The target is an HTH araC/xylS-type domain-containing protein from Bacteroidota.

Target sequence: MQELQPEYNQFRISVPIEFESIFSHFYFAENNSDQPVTKTLLPTFQTILLFCFGKNASMKTKEKTIISVDKCITFGPIRHSFEYTLPSKTSILVANFKDDAFYRFFGKAMISNHFAIHPDQLLTENCFTDLWYELSQINSTQEQVNHILKFSQPYVQDQDSTSQLLSNFKDENVNPIKAIAEKTNQSERNIQLKQKEKFGYSSKEINRYNRFLKAIHLIEKEIENQHKVEWFNIINECNYYDQSQLIHDFKHFLSIPPSQYVKFQQDICNPRSE

Starting minibinder sequence: ETFLQRLMREGSERVDELDAQVAEAKRRLEADGSEADARELERLRQRRREVAQQYLNELSEFLRGGFQ

Backbone model:
């Protein structure tokens, strides 16, 4: 039985339906313990806006650079795992931007180098520093979120038609760039450039990530249902060219080969027979 | 050692230890057949399921990615 980590609290906060095209969700964490808490997070390809109250949270990048959060920071699209440390008596509130919403809000996506920046550096005023002070006076996390939603609404630009098609594309078996280019009589290059400009990542990057997530879920399903993994089924169902490509994706995202991941899943799910 | 590697190693070690304890409790029940041996076997099986679920939950949280 896990003891509650009695003084570290975290939860997801849903947004009203009218904001679901802008934010996937908000996240809150607070560390009321006497010790710092460090978490390692897998990428999501989302860009975040983070407000920090109390001491300064820190993030450690893949390049081992440590970034201290002074009141607020924006970071992403998150392409690589990273560590963050929440000192004692410190809390964070995180807005997770969906699709091209960061571009629609700030007028540009964060594209290269994946560096963290104070959001006032993206604007010419102290809007986010002032927002941070306003949030610091609000005791309810839900009311803090409501305040951020109200703050954000007049600044969000309408989504252009190509970006709408990219955001709403549902057919897992078809390349979105090719399909949208054909549907709209545009070049694939033009659609690719718009994806990178508005979303902050290429179609290639997000397709690799989504293919990997599909592989993870299918592996878990096969172990649960059949107690083993048929690799050619994973490769075929997830549209991998071969096993080497699957191995490269696992090493890229998890730093382990897929066989090691499968062995763990099997060991945990299936008690040894005596 | 990355976070995932540590999680996987610790989880495997813990469930291997519990599986060995279950195997020993099962041998004792087969030898003696007491009600106490039966309760101990079931207690260890339940503990094994709970520990496995804890590690699966932690892995699931990690794999959801980002600030979830």
């Amino acid at each position: 039985m896990q003891e509650l980590q009695p003084e570290y609290n975290q939860f997801r906060i849903s947004v009203p339906i009218e904001f679901e095209s802008i934010f996937s969700h908000f996240y809150f964490a607070e560390n009321n313990s006497d010790q710092p808490v460090t978490k390692t997070l897998l990428p999501t390809f989302q860009t975040i806006l983070l407000f920090c109250f109390g001491k300064n949270a820190s993030m450690k990048t893949k390049e081992k650079t440590i970034i201290s959060v002074d009141k607020c920071i924006t970071f992403g699209p998150i392409r690589h795992s990273f560590e963050y440390t929440l000192p004692s008596k410190t809390s964070i509130l995180v807005a997770n931007f969906k699709d091209d919403a960061f571009y629609r809000f700030f007028g540009k996506a964060m594209i290269s180098n994946h560096f963290a920046i104070h959001p006032d550096q993206l604007l010419t005023e102290n809007c986010f520093t002032d927002l941070w002070y306003e949030l610091s006076q609000i005791n309810s996390t839900q009311e803090q979120v409501n305040h951020i939603l109200k703050f954000s609404q007049p600044y969000v630009q309408d989504q252009d038609s190509t970006s709408q098609l990219l955001s709403n594309f549902k057919d897992e078996n078809v390349n979105p760039i090719k399909a949208i280019a054909e549907k709209t009589n545009q070049s694939e290059r033009n659609i690719q450039l718009k994806q990178k400009e508005k979303f902050g990542y290429s179609s290639k990057e997000i397709n690799r990530y989504n293919r990997f997530l599909k592989a993870i879920h299918l592996i878990e399903k096969e172990i649960e249902n059949q107690h083993k993994v048929e690799w050619f089924n994973i490769i075929n169902e997830c549209n991998y060219y071969d096993q080497s490509q699957l191995i490269h994706d696992f090493k890229h995202f998890l730093s382990i080969p897929p066989s090691q991941y499968v062995k763990f899943q099997q060991d945990i799910c299936n008690p040894r027979s005596e | 050692e990355t976070f995932l590697q540590r999680l996987m190693r610790e989880g495997s070690e813990r469930v291997d230890e519990l599986d060995a304890q279950v195997a020993e409790a099962k041998r004792r029940l087969e030898a003696d057949g007491s009600e106490a041996d039966a309760r101990e076997l079931e207690r260890l099986r339940q503990r094994r399921r709970e520990v496995a679920q804890q590690y699966l939950n932690e892995l699931s949280e990690f794999l959801r990615g980002g600030f979830q």

Every structure and outcome here is a computed prediction, and none comes from the lab.

Round 1 mutates the binder from A to V at position 20, Q to R at 54, L to P at 59 and F to Y at 67. A20 has no steady contact, Q54 grazes target M1, and L59 lies against target Y261 and F264. F67, in the binder's tail, fills a hydrophobic pocket that includes target Y27, L41, I48, F82, Y84 and V94.

Binding is expected to decrease sharply relative to the starting design, which remains the reference. No reliable pose emerges. Proline may disrupt the second helix, and tyrosine's hydroxyl may suit the pocket poorly, but neither effect is isolated.

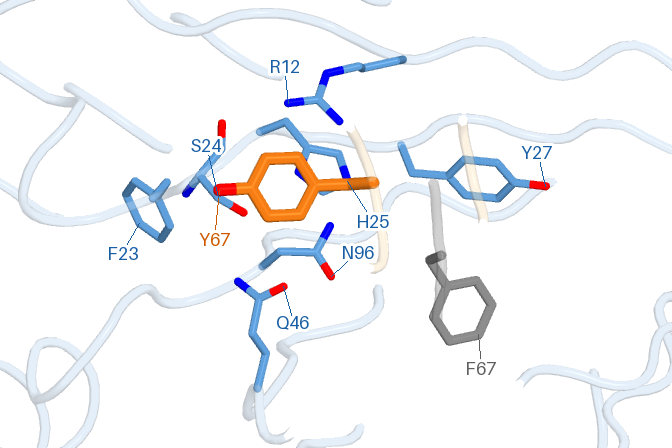
F to Y at position 67, overlaid on the earlier pose near target H25, Y27 and N96, with the old side chain gray, the new one orange and target residues blue. Dashes in these pictures mark polar contacts in a single prediction; a bond that most other predictions lack is treated as absent in the text.

Round 2 changes F to M at position 3, D to E at 16, F to H at 62 and Q to M at 68. F3 and F62 touch target T40, and F62 also meets L42. D16 brushes target R272, while Q68 hydrogen-bonds to target R12.

The model expects binding to fall. E16 gains a salt bridge to R272, H62 bonds to the T40 backbone, and M3 moves to target T38. M68 reaches target Y27, L41, Y84 and V94 and takes over F67's backbone bond to target H25, so it may be competing for the pocket.

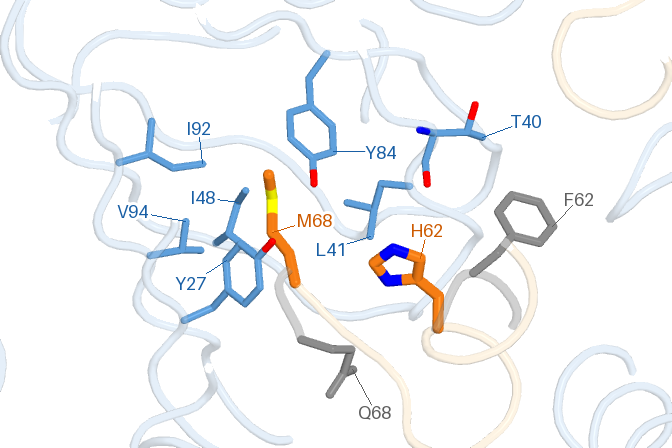
Q to M at position 68 and F to H at 62, with target Y27, T40, L41 and Y84.

Round 3 changes R to W at position 48. This second-helix arginine hydrogen-bonds to the backbone of target D267 and I268 and rests against P271.

The mutation likely makes a looser binder. Tryptophan keeps the P271 contact but loses both bonds, and new contacts between binder D19 and target S273 apparently do not compensate. Arginine's several hydrogen-bond donors probably suit the carbonyls at this end of a target helix.

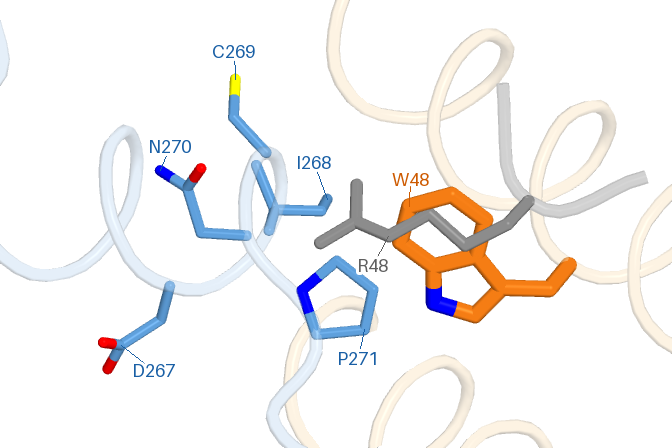
R to W at position 48, with target D267, I268 and P271.

Round 4 changes L to V at position 63, where the leucine sits against target L42 and Y261.

Grafting in valine improves the predicted grip, and this variant becomes the reference. V63 keeps Y261 and trades L42 for target L254, while binder L56 and L59 gain contact with target Q265. The shorter side chain may let the second helix settle more snugly.

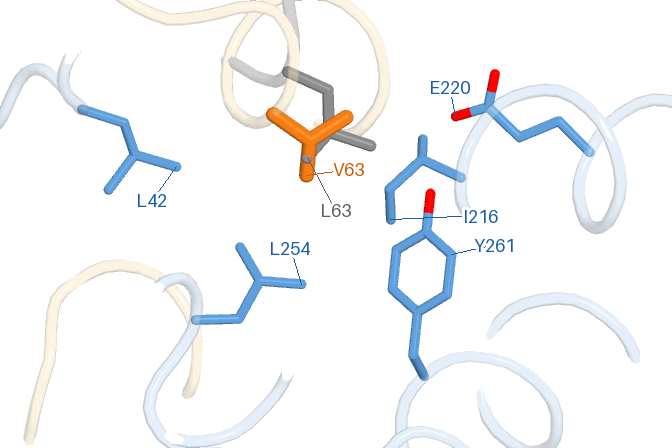
L to V at position 63, with target L42, L254 and Y261.

Round 5 changes Q to E at position 5, a first-helix residue that only skims target S255 and I256 in the reference.

The modelled hold is neither firmer nor looser, so Q5 stays. Glutamate skims the same residues, suggesting that charge matters little at this edge.

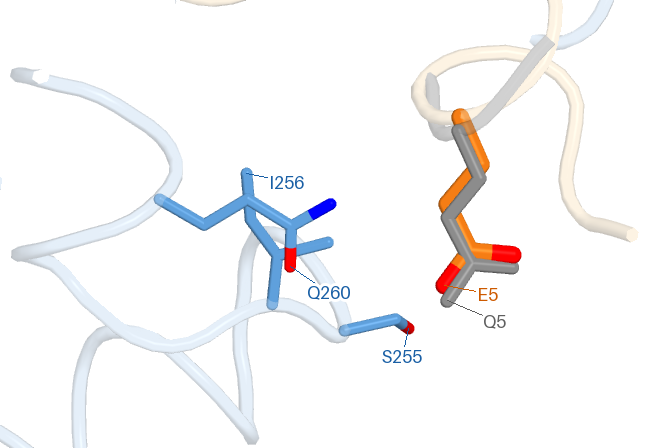
Q to E at position 5, with target S255, I256 and Q260.

Round 6 changes S to R at position 60 and E to R at 61. S60 just reaches target E220, and E61 has no lasting partner.

The pair is predicted to enhance affinity and joins the reference. R60 lies along target E220, forms a salt bridge with E224 and hydrogen-bonds to Q265, while R61 meets target Q10. Binder Q54, Y55 and E58 also gain contact with target L4. A long, positive side chain facing two glutamates is a plausible explanation, though the arginines are not tested separately.

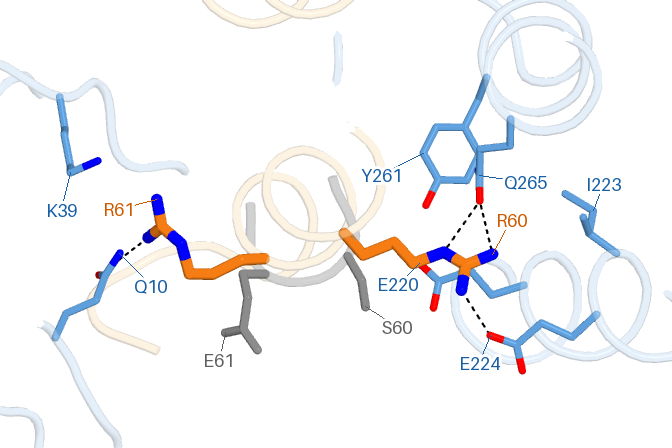
S to R at position 60 and E to R at 61, with target Q10, E220, E224 and Q265.

Round 7 changes F to S at position 62, removing a ring that covers target T40 and L42.

Binding is expected to stay level, and F62 is retained. Serine hardly reaches L42, but binder L4 now touches it, and F67 regains a backbone bond to target N96. Such adjustments may offset the missing ring.

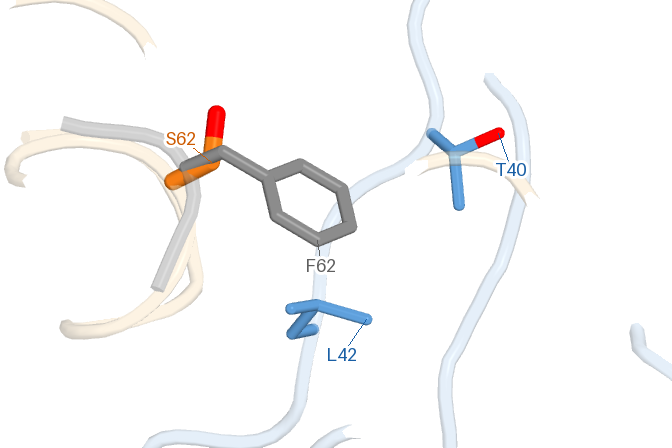
F to S at position 62, with target T40 and L42.

Round 8 changes A to K at position 52 and F to N at 67. A52 nestles against target I268, and F67 occupies the hydrophobic pocket.

The model expects binding to fall. The binder shifts, K52 hydrogen-bonds to target S273, and first-helix contacts with target I268, P271 and R272 are lost. N67 bonds to target T40 and Y84 but gives up most of the pocket. Both lysine's bulk and asparagine's polarity could contribute.

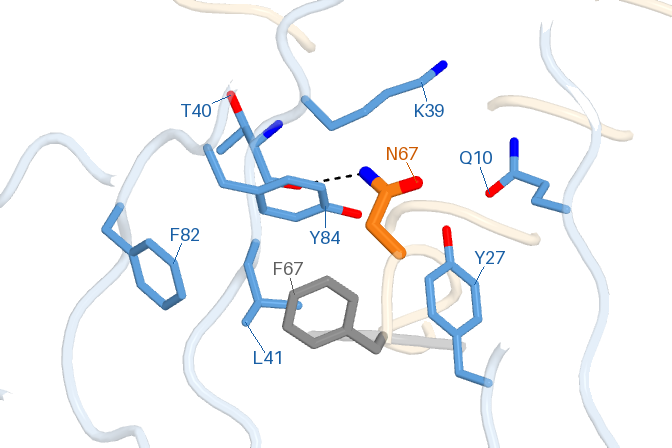
F to N at position 67, with target Y27, K39, T40 and Y84.

Round 9 changes F to L at position 3, R to T at 61, G to H at 65 and F to N at 67. F3 contacts target T40, R61 meets target Q10, G65 grazes target L42 through T44, and F67 fills the pocket.

These likely make a much looser binder. L3 spreads across target T38, K39, T40 and E83, but T61 loses its partner and H65 only brushes target R12. N67 makes just a bond to the T40 backbone. The vacated pocket and lost second-helix contacts with target L4 are plausible costs.

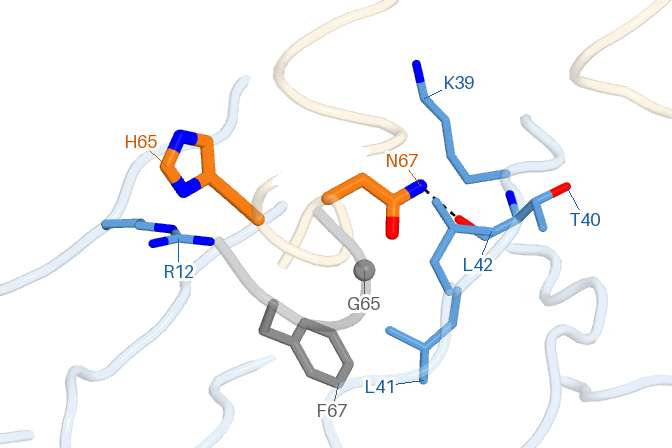
F to N at position 67 and G to H at 65, near target R12, T40 and L42, with the old binder overlaid on the new pose.

Round 10 changes Q to S at position 54, V to I at 63, F to M at 67 and Q to E at 68. Q54 touches target L4, and V63 touches target I216, L254 and Y261. F67 sits in the pocket, and Q68 bonds to target R12.

Grafting in this set greatly loosens the predicted grip. I63 keeps valine's partners, but S54 loses contact and E68 loses the R12 bond. M67 retains much of the pocket, though not target F82 or I92. A flexible chain may fill it less well than a ring, with the other losses adding to the cost.

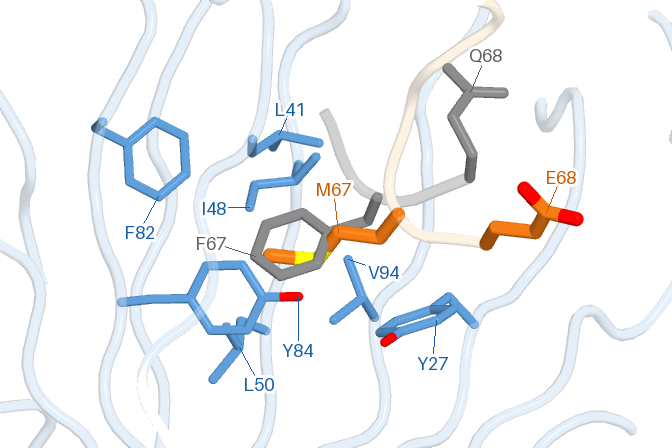
F to M at position 67 and Q to E at 68, with target Y27, L41, F82 and Y84.

Round 11 changes D to T at position 16 and L to A at 56. In the reference, D16 forms a salt bridge with target R272, and L56 leans on target Q265.

The modelled hold is far looser. T16 has no steady partner, A56 scarcely reaches target I268, and binder R60 loses its packing against target E220 and its bond to Q265. Removing a charge pair while trimming the helix face probably weakens two sites at once.

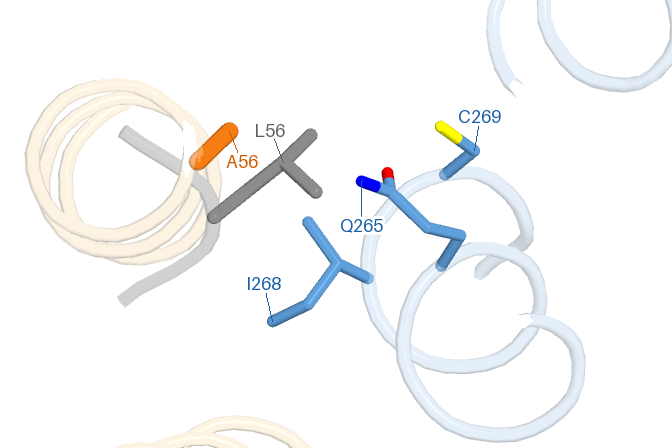
L to A at position 56, with target Q265, I268 and C269.

Round 12 changes F to M at position 62, again replacing the ring over target T40 and L42.

The mutation is predicted to reduce affinity. Methionine only grazes both residues, and binder F67 loses target F82. Since serine is tolerated here, losing the ring cannot be the whole reason. The disturbed pocket may matter, but the contacts do not settle it.

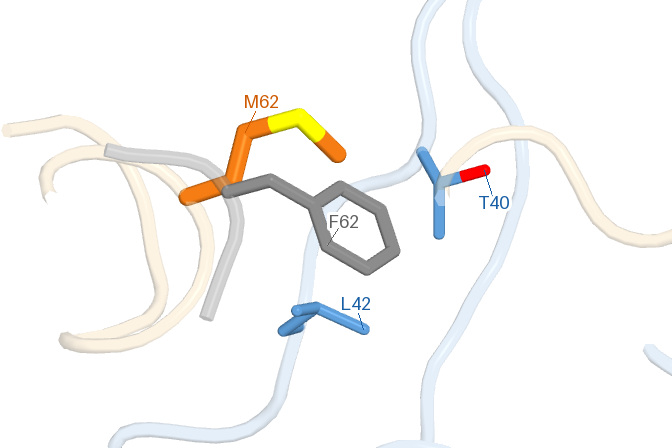
F to M at position 62, with target T40 and L42.

Round 13 changes F to E at position 3, A to D at 20, A to G at 52 and L to F at 59. F3 touches target T40, A20 has no steady partner, and A52 meets target I268. L59 lies against target Y261, F264 and Q265.

Binding is expected to increase, and all four mutations enter the reference. Binder E3 hydrogen-bonds to T40 and touches target K39, D20 forms a salt bridge with target R272, and G52 hardly meets I268. F59 keeps leucine's partners while presenting a ring to two aromatic residues. The polar contacts and the ring may each help, but the credit cannot be divided.

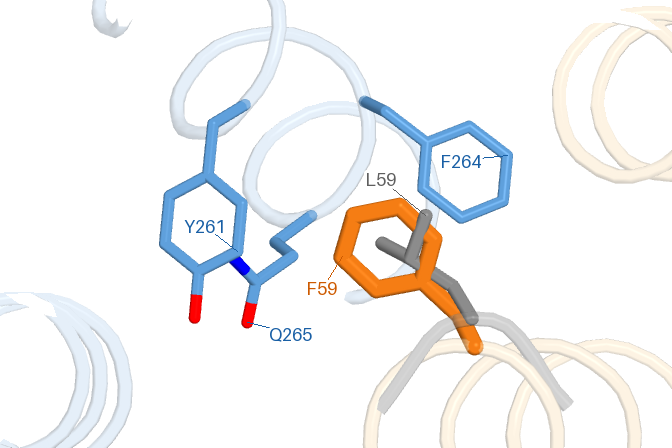
L to F at position 59, with target Y261, F264 and Q265.

Round 14 changes A to N at position 23, R to P at 61, F to L at 62 and F to V at 67. A23 skims target S273, and R61 bonds to target Q10. F62 covers target T40 and L42, and F67 fills the pocket.

The model expects binding to fall steeply. N23 settles against S273, but P61 loses contact, L62 just brushes L42, and V67 only grazes residues around the pocket, including target Y27. An empty pocket and a proline within the helix are both likely liabilities.

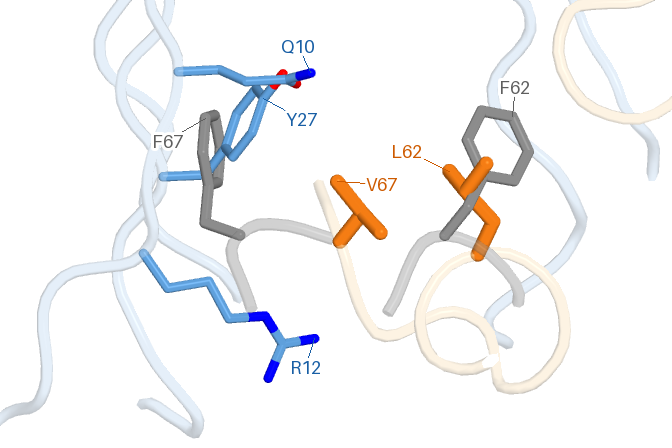
F to V at position 67 and F to L at 62, near target Q10, R12 and Y27, with the old binder overlaid on the new pose.

Round 15 changes R to A at position 14, R to E at 47, R to Y at 48 and F to H at 67. R14 and R47 form salt bridges with the target's E3, R48 bonds to the backbone of target D267 and I268, and F67 occupies the pocket.

These likely make a looser binder. The pose moves and both salt bridges vanish. Y48 bonds to the backbone of target N270 instead, while H67 only skims target Q10 and Y27. Histidine may be too polar for the pocket, though the lost arginines could also explain the decline.

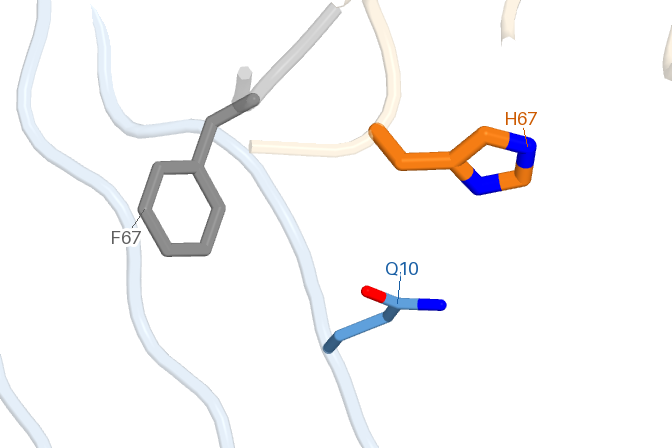
F to H at position 67, near target Q10, with the old binder overlaid on the new pose.

Round 16 changes R to Y at position 45 and L to E at 56. R45 brushes target S273 and E274, and L56 rests on target Q265.

Grafting in the pair loosens the predicted grip considerably. Y45 has no steady contact, and E56 touches target C269 but sits near the negative charge of target E224. Repulsion, together with the loss of leucine's packing, is a reasonable explanation.

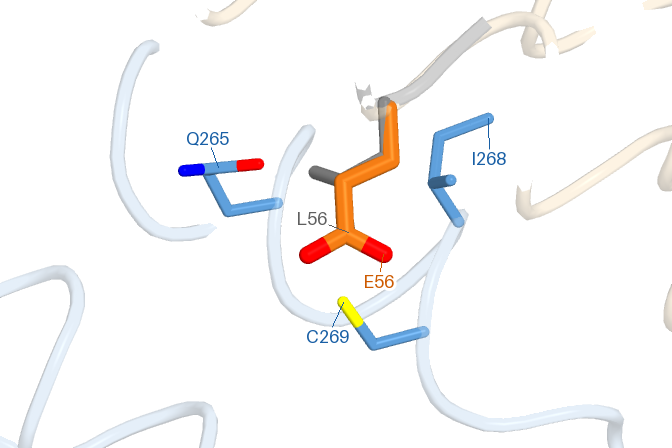
L to E at position 56, with target Q265, I268 and C269.

The best design is the reference from round 13, combining the mutations of rounds 4, 6 and 13. Its interface is modelled with confidence, and it is predicted to bind far better than the starting design.

Final sequence: ETELQRLMREGSERVDELDDQVAEAKRRLEADGSEADARELERLRQRRREVGQQYLNEFRRFVRGGFQ

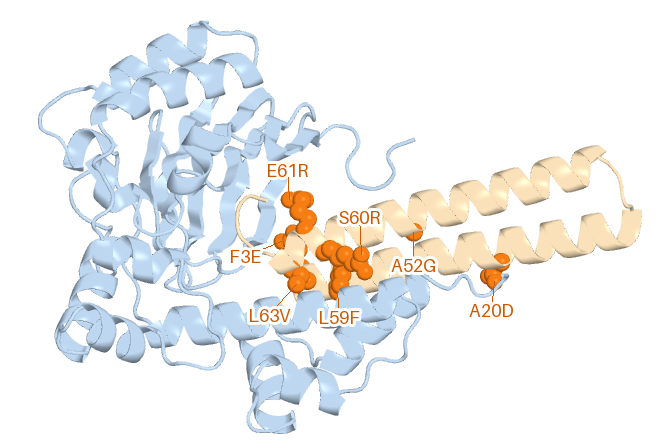
The whole final complex, with the target pale blue, the binder pale orange and side chains that differ from the start as orange spheres.

For this target, the predictions favor phenylalanine at binder position 67, in the pocket around target Y27, L41 and Y84. Every variant replacing it fares worse, although each carries other mutations. Along the second helix, they favor nonpolar side chains: leucine at 56, phenylalanine at 59 against target Y261 and F264, and compact valine at 63. Position 52 stays small in every favored design.

Around that core, the predictions favor complementary polar groups. Binder R48 bonds to the target backbone, R60 faces target E220 and E224, and R14 and R47 pair with target E3. Acidic residues at binder positions 16 and 20 lie by target R272, and glutamate at 3 bonds to target T40. Position 5 tolerates glutamate, and position 62 tolerates serine but not methionine. The predictions argue against tryptophan at 48 and, less directly, against proline in the second helix, alanine or glutamate at 56, and a hydrophobic residue at 68 that could compete for the pocket.